# A helical minibinder against a Flammeovirga STAS/SEC14 protein

The starting design is a 92-residue minibinder that rests its first and third helices against a STAS/SEC14 domain-containing protein from Flammeovirga.

Target: MDYNISTNTYLVRLTLEGTPQIDSLVQALNECSSFVNQNHHNLLFIDGSQLACPFDITDKYSIITKLGELGFSRKTQIVVVTSSSHFERNTLETMGYNRGWSINTFKKLHEAKDWIDAYIDINNVENQMKVC

Starting design: FNMSEEDVRFLLSFADLISKLAKEAGLPGINYDWVKTDEDALELLDIIEKAIKKLKKKGKIIDEDFRLMMRNVEELREIAKKAIRNPRNGNN

Modelled complex:
Amino acid sequence: MDYNISTNTYLVRLTLEGTPQIDSLVQALNECSSFVNQNHHNLLFIDGSQLACPFDITDKYSIITKLGELGFSRKTQIVVVTSSSHFERNTLETMGYNRGWSINTFKKLHEAKDWIDAYIDINNVENQMKVC
Amino acid sequence: FNMSEEDVRFLLSFADLISKLAKEAGLPGINYDWVKTDEDALELLDIIEKAIKKLKKKGKIIDEDFRLMMRNVEELREIAKKAIRNPRNGNN
């Protein structure tokens, strides 16, 4: 699996490509955590739209239980694009919520982008800035 | 299967998660290779449910996940029952 980490003022984007490999995902997330914690919005956008297939629920469960160990704060807002089924996406989100993680999943890239734009607009408490 | 391919995939992935958790807790894993029909899916769901209850009793899953997992079992059970009662083109 190949991955790319890019940052801007509003988010950290982790783009995944190729065949899912859990060890590569763990490494990528460990690299992201300090960038996300220093970002004003604490927003991690995981773009899995270019993966050959989604990570299975077992791998996702493992990641959710490790997020604190990987260095993420509970303020982190995680947004995921994945071709996983509605059942699997809802299960992932709820397992995160049950552990105090904010995880929102989307089947299509444009849905995630729309959510991110709305989230950034709402969280500009002074109404001073509109972002992405 | 008259259940959708997507629902069958989720059922088997869910069984695999519960099997992994069971093995980590020192319980038997779940073999699901025999599941070929919607009726088999109901039988697998009974096995999954028993495993989830054992995991909760051993303190291996948090209460909130237990409720989620039991809800998933109930929803999949209703899907399988509906597929048995109302055969449709779910084999594609």
């Amino acid at each position: 699996m190949d991955y790319n980490i890019s940052t801007n003022t509003y988010l950290v984007r982790l783009t995944l490509e190729g065949t899912p490999q859990i060890d590569s995902l763990v490494q990528a997330l460990n690299e992201c955590s300090s960038f996300v914690n220093q970002n004003h919005h604490n927003l991690l956008f995981i773009d899995g739209s270019q993966l050959a297939c989604p990570f299975d629920i077992t791998d996702k469960y493992s990641i959710i239980t490790k997020l604190g160990e990987l260095g993420f704060s509970r303020k982190t807002q995680i947004v995921v694009v994945t071709s996983s089924s509605h059942f699997e996406r809802n299960t992932l989100e709820t397992m995160g919520y049950n552990r105090g993680w904010s995880i929102n999943t989307f089947k299509k890239l444009h849905e995630a982008k729309d959510w991110i734009d709305a989230y950034i607009d709402i969280n500009n408490v002074e109404n001073q800035m509109k972002v992405c | 299967f008259n259940m959708s391919e997507e629902d069958v995939r989720f059922l088997l992935s869910f069984a695999d998660l519960i099997s992994k958790l069971a093995k980590e807790a020192g319980l038997p894993g779940i073999n699901y290779d025999w599941v070929k029909t919607d009726e088999d899916a109901l039988e697998l769901l009974d096995i999954i449910e028993k495993a989830i209850k054992k995991l909760k009793k051993k303190g291996k899953i948090i209460d909130e996940d237990f409720r989620l997992m039991m809800r998933n079992v109930e929803e999949l059970r209703e899907i399988a029952k509906k597929a048995i009662r109302n055969p449709r083109n779910g084999n594609n």

Binder helix 1 runs from the target's Ser85, Phe87 and Glu88 to its Asp56, Ile57, Thr58 and Tyr61. Helix 3 and the loop before it follow the target helix carrying Thr91, Thr94, Met95, Asn98 and Arg99.

All structures and outcomes here are computed predictions, plausible but unverified by experiment. Each mutant is built on and compared with the template, the best design so far.

## The loop and helix 3

Q: What follows from changing isoleucine 62 to leucine, arginine 67 to lysine and asparagine 86 to glutamate?

A: The set is predicted to be neutral and is not kept. In the loop, Ile62 touches target Asn98 and Arg99, while leucine retains only Arg99. The other positions make no lasting contact before or after.

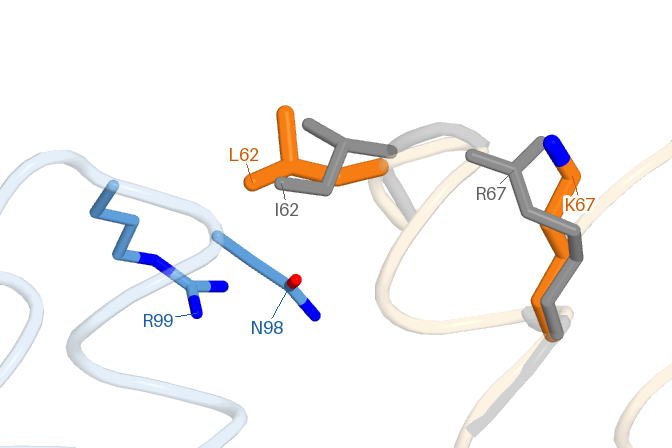
Isoleucine 62 to leucine and arginine 67 to lysine, with old side chains gray, new ones orange, and target Asn98 and Arg99 blue. The close-ups each come from a single predicted structure, whose polar contacts are dashed; the text follows the consensus of the predictions, so the two can differ.

Q: How about glutamate 64 to threonine with leucine 68 to phenylalanine?

A: Predicted binding is much weaker. In the template, Glu64's backbone hydrogen-bonds to target Asn98, and Leu68 nestles against target Thr91, Thr94 and Met95. The mutant cannot be placed reliably. A ring may crowd that patch, but either edit could be responsible.

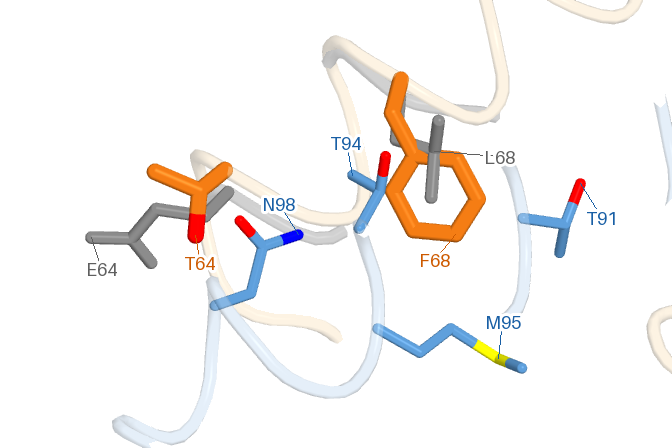
Leucine 68 to phenylalanine and glutamate 64 to threonine, with target Thr91, Thr94, Met95 and Asn98.

Q: And isoleucine 62 to glutamine alone?

A: This is expected to be a far weaker binder, with no dependable arrangement on the target. A polar amide probably substitutes poorly for isoleucine's hydrophobic contact along target Asn98 and Arg99.

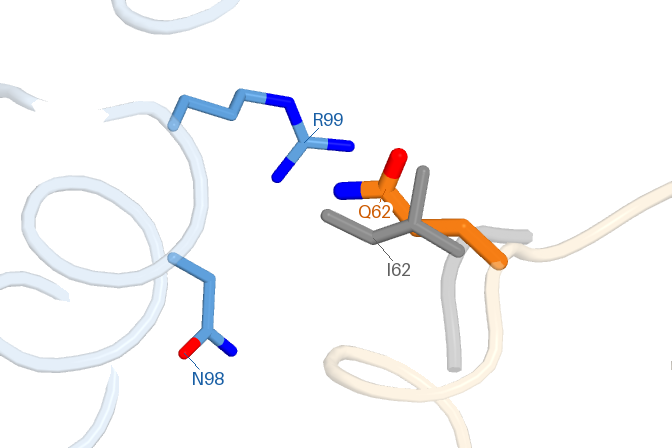
Isoleucine 62 to glutamine, with target Asn98 and Arg99.

Q: What if we change glutamate 6 to tryptophan, leucine 68 to tryptophan and arginine 71 to leucine?

A: The mutant underperforms in silico. Binder Glu6 originally meets target Ser85, and Arg71 grazes target Asn90 and Thr94. Tryptophan may be too bulky for Leu68's place, but the new geometry is too uncertain to tell.

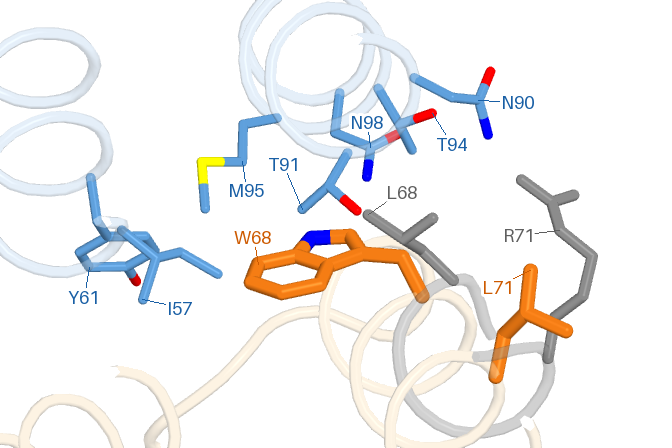
Leucine 68 to tryptophan and arginine 71 to leucine, with target residues including Asn90, Thr91, Thr94 and Met95.

## Along helix 1

Q: What comes of phenylalanine 10 to aspartate with aspartate 16 to lysine?

A: Predicted binding is much stronger, and this mutant becomes the template. Binder Asp16 hydrogen-bonds to target Thr58 but sits near the target's negative Asp56; lysine replaces that likely repulsion with a salt bridge. Binder Asp10 still touches target Phe87 and adds a hydrogen bond to target Ser85, despite the like charge of nearby Glu88. Binder Phe14 also comes against Phe87. Either edit, or both, may supply the gain.

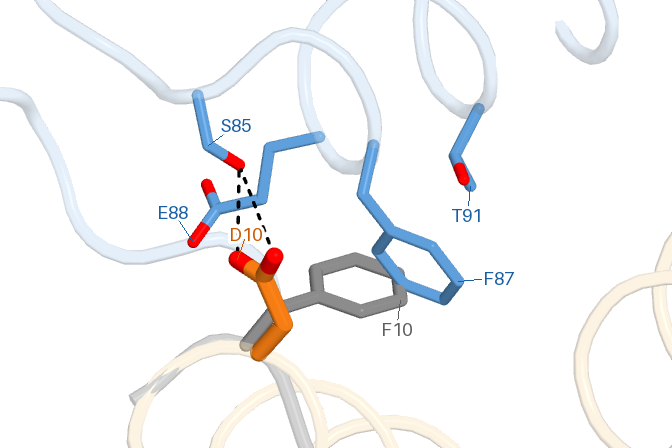
Phenylalanine 10 to aspartate, with target Ser85, Phe87, Glu88 and Thr91.

Q: What about leucine 17 to histidine, lysine 20 to aspartate and methionine 69 to isoleucine?

A: Together they are predicted to be strongly deleterious, leaving the placement unresolved. The template's Leu17 lies against target Ile57 and Tyr61, its Lys20 meets target Thr58, and its Met69 brushes target Met95. Burying a polar histidine and adding an acid near target Asp56 are both plausible costs.

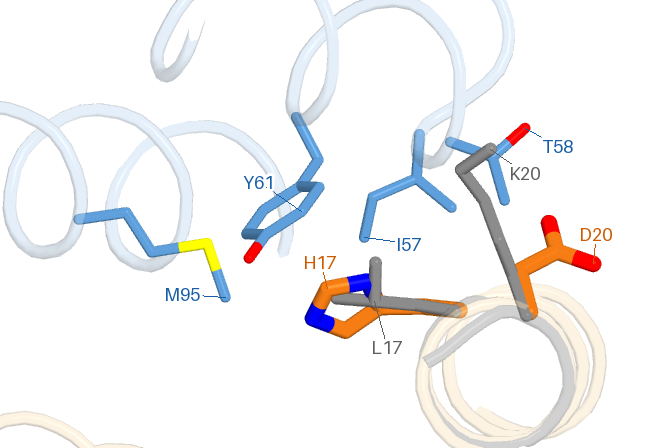
Leucine 17 to histidine and lysine 20 to aspartate, overlaid on the earlier pose, with target Ile57, Thr58, Tyr61 and Met95.

## Facing the target helix from Phe87 to Arg99

Q: How does glutamate 6 to asparagine fare with leucine 68 to isoleucine?

A: The mutant is predicted to bind more weakly. Position 6 lets go of target Ser85, and position 68 loses target Thr91, perhaps because isoleucine branches closer to the backbone. New contact between binder Met69 and target Met95 apparently cannot compensate.

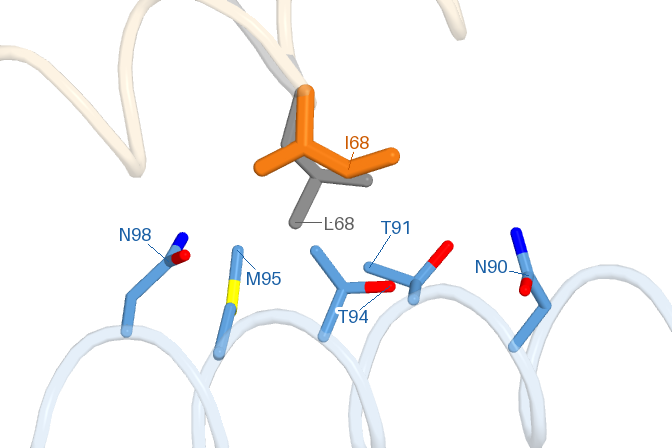
Leucine 68 to isoleucine, with target residues including Thr91, Thr94 and Met95.

Q: What does aspartate 65 to glutamine do?

A: Predicted binding is far weaker, and no trustworthy complex emerges. Binder Asp65 hydrogen-bonds to target Asn98 and forms a salt bridge with target Arg99. Glutamine is longer and uncharged, so loss of that pairing is the likely cause.

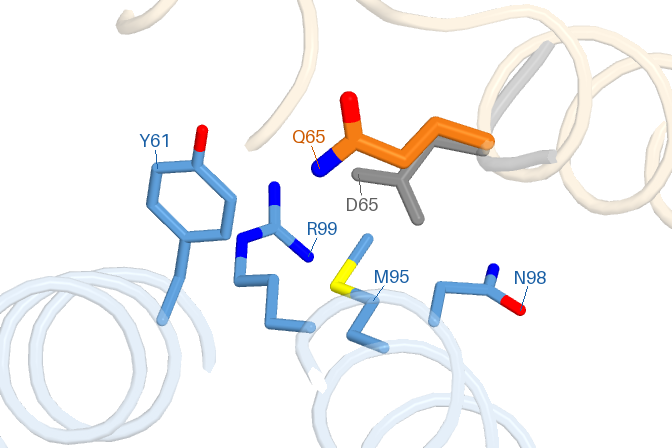
Aspartate 65 to glutamine, overlaid on the earlier pose, with target Tyr61, Met95, Asn98 and Arg99.

Q: And isoleucine 62 to aspartate?

A: This is expected to be a weaker binder. The loop residue loses its contact with target Asn98 and forms no steady salt bridge with target Arg99, again suggesting a preference for hydrophobic bulk.

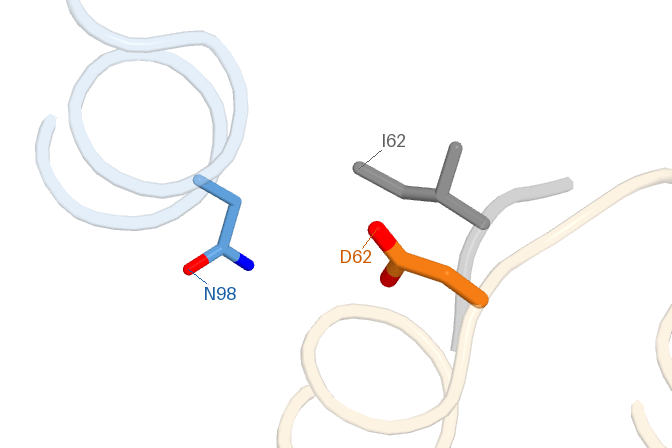
Isoleucine 62 to aspartate, with target Asn98.

Q: What happens with glutamate 75 to isoleucine?

A: Predicted binding is essentially unchanged, so the template stays. Both side chains lean on target Phe87, which seems to accept either one's carbon atoms.

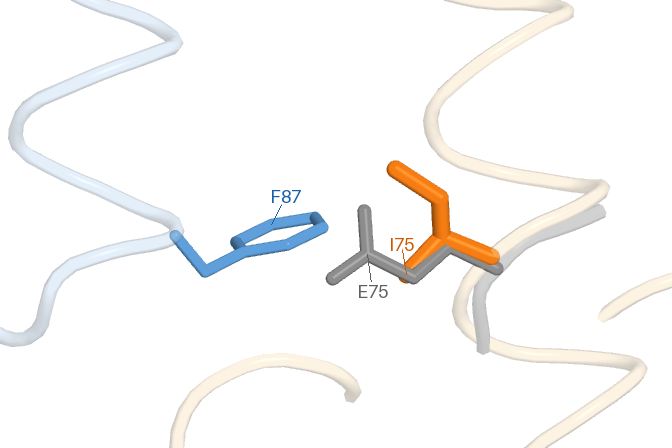
Glutamate 75 to isoleucine, with target Phe87.

## Around the target's Phe87 and Tyr61

Q: What if we pair phenylalanine 14 to tryptophan with asparagine 72 to alanine?

A: The pair underperforms badly in silico, with no settled position. Both original residues touch target Phe87, and Asn72 hydrogen-bonds to target Thr91. Alanine's side chain cannot make that bond, and tryptophan may overfill the space.

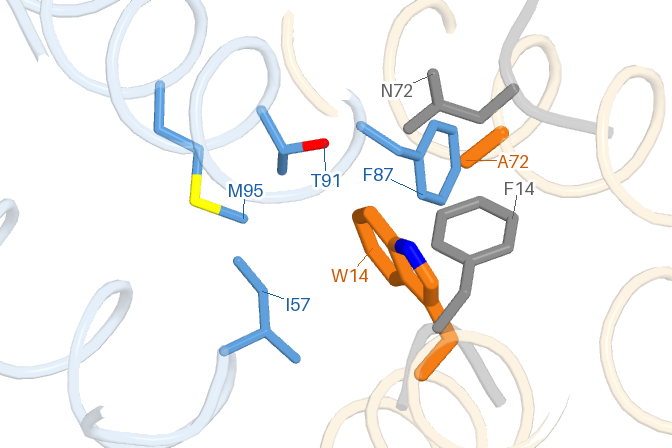
Phenylalanine 14 to tryptophan and asparagine 72 to alanine, with target Ile57, Phe87, Thr91 and Met95.

Q: How about phenylalanine 14 to isoleucine, leucine 21 to glutamate and isoleucine 62 to lysine?

A: The mutant is predicted to bind far more weakly, and its contacts are uncertain. The original residues meet target Phe87, Tyr61 and Asn98, respectively. Removing a ring and introducing charges probably erodes this hydrophobic face.

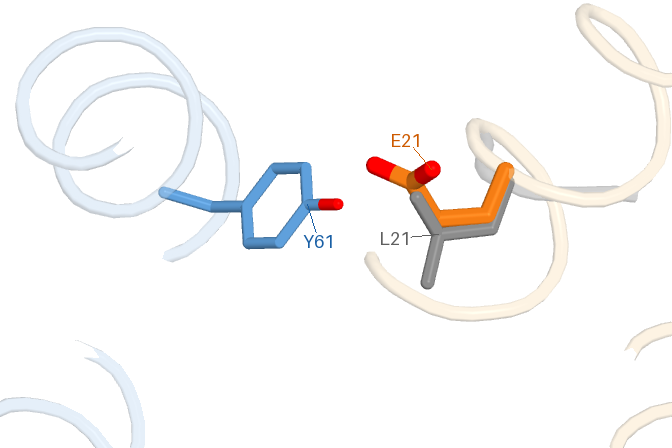
Leucine 21 to glutamate, overlaid on the earlier pose, with target Tyr61.

Q: What follows from aspartate 10 to asparagine, leucine 17 to proline and glutamate 64 to aspartate?

A: The set is predicted to be severely deleterious, without a reliable fit. Proline is the natural suspect, since it disrupts helices and removes leucine's reach toward target Ile57 and Tyr61. The milder edits, facing target Ser85 and Asn98, may also contribute.

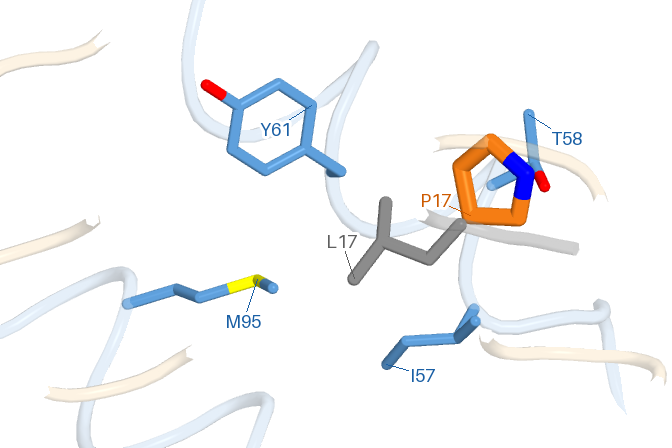
Leucine 17 to proline, with target Ile57, Thr58, Tyr61 and Met95.

## Beside the target's Thr58 and Met95

Q: What does lysine 20 to phenylalanine do?

A: This mutant is predicted to bind more tightly and becomes the template. Both residues reach from helix 1 to target Thr58. A rigid ring may cover threonine's methyl group better, though the unchanged partner leaves the gain unexplained.

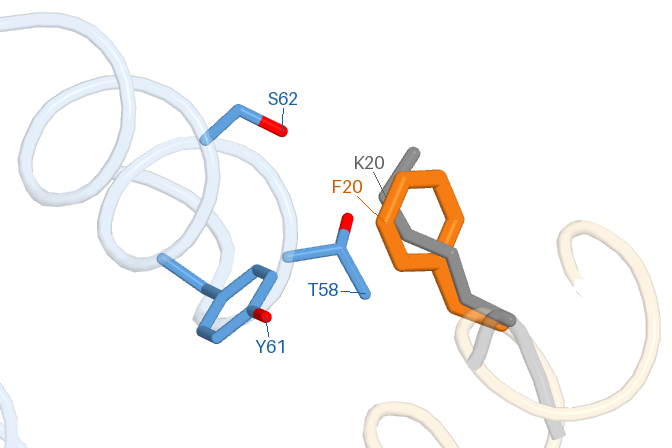
Lysine 20 to phenylalanine, with target Thr58, Tyr61 and Ser62.

Q: And glutamate 64 to glycine, methionine 69 to phenylalanine and glutamate 75 to isoleucine?

A: The mutant outperforms the template in silico and replaces it. Binder Gly64 preserves the backbone hydrogen bond to target Asn98. Binder Phe69 settles against target Met95, which methionine only skims, while Leu68 gives up that contact. Ile75 stays on target Phe87 and was neutral alone, suggesting that the other edits matter more.

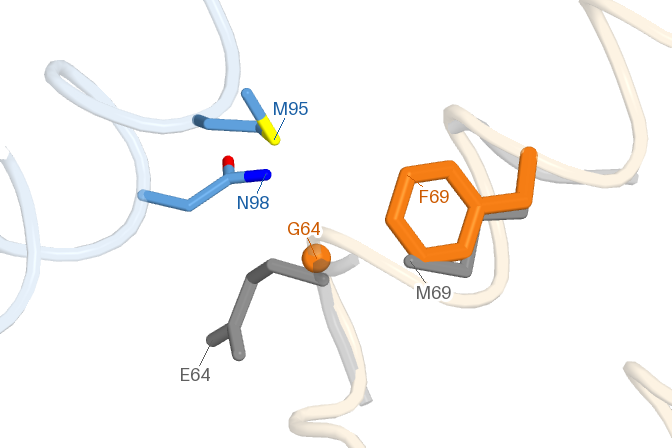
Glutamate 64 to glycine and methionine 69 to phenylalanine, with target Met95 and Asn98.

Q: What about aspartate 10 to threonine, leucine 17 to phenylalanine and isoleucine 62 to threonine?

A: Predicted binding is much weaker. Binder Phe17 adds contacts with target Thr58 and Met95, but Phe69 loses Met95, possibly through competition between the rings. Binder Thr10 lacks the hydrogen bond to target Ser85, and Thr62 releases target Asn98 and Arg99. More contact at one position need not improve the whole interface.

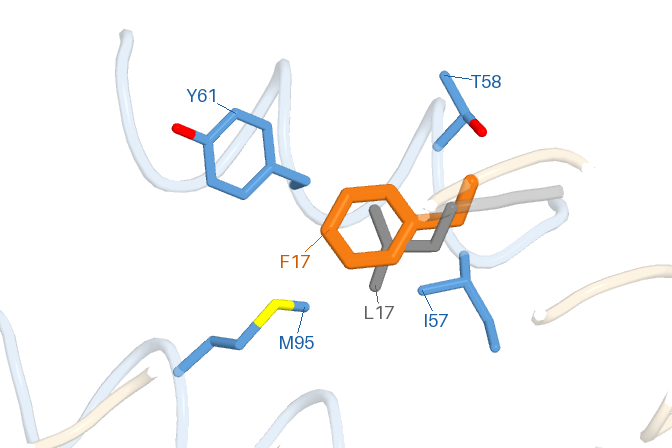
Leucine 17 to phenylalanine, with target Ile57, Thr58, Tyr61 and Met95.

## The whole interface

The best design carries Asp10, Lys16, Phe20, Gly64, Phe69 and Ile75. Its interface is confidently modelled, and it is predicted to bind far more tightly than the start.

Final design: FNMSEEDVRDLLSFAKLISFLAKEAGLPGINYDWVKTDEDALELLDIIEKAIKKLKKKGKIIDGDFRLFMRNVEILREIAKKAIRNPRNGNN

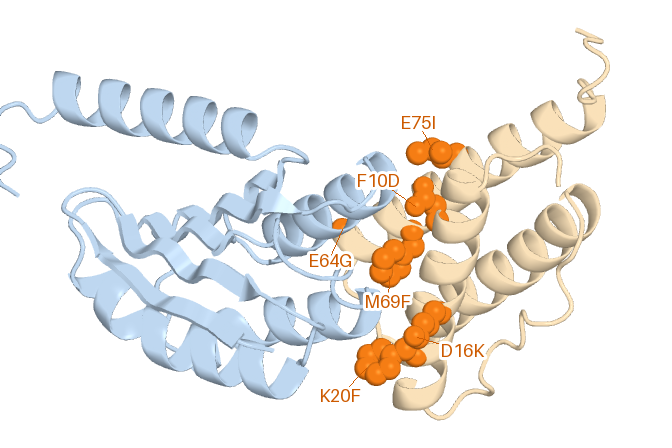
The final complex, with the target pale blue, the binder pale orange and side chains that differ from the start as orange spheres.

On helix 1, the predictions favor a positive residue at 16 opposite target Asp56 and a hydrogen-bonding aspartate at 10 beside target Ser85, although these were only introduced together. Hydrophobic Leu17, Phe20 and Leu21 cover the target's Ile57, Thr58 and Tyr61.

In the loop and helix 3, they favor an aliphatic residue at 62 and aspartate at 65 for target Asn98 and Arg99. Leu68 and Asn72 engage target Thr91, with Phe69 against target Met95. Position 64 can work through its backbone, and 75 accepts glutamate or isoleucine.

The clearest things to avoid are a polar residue at 62 and loss of the aspartate at 65. With less certainty, because the edits came in groups, the predictions also discourage replacing the binder's Phe14, Leu17, Leu21, Leu68 or Asn72.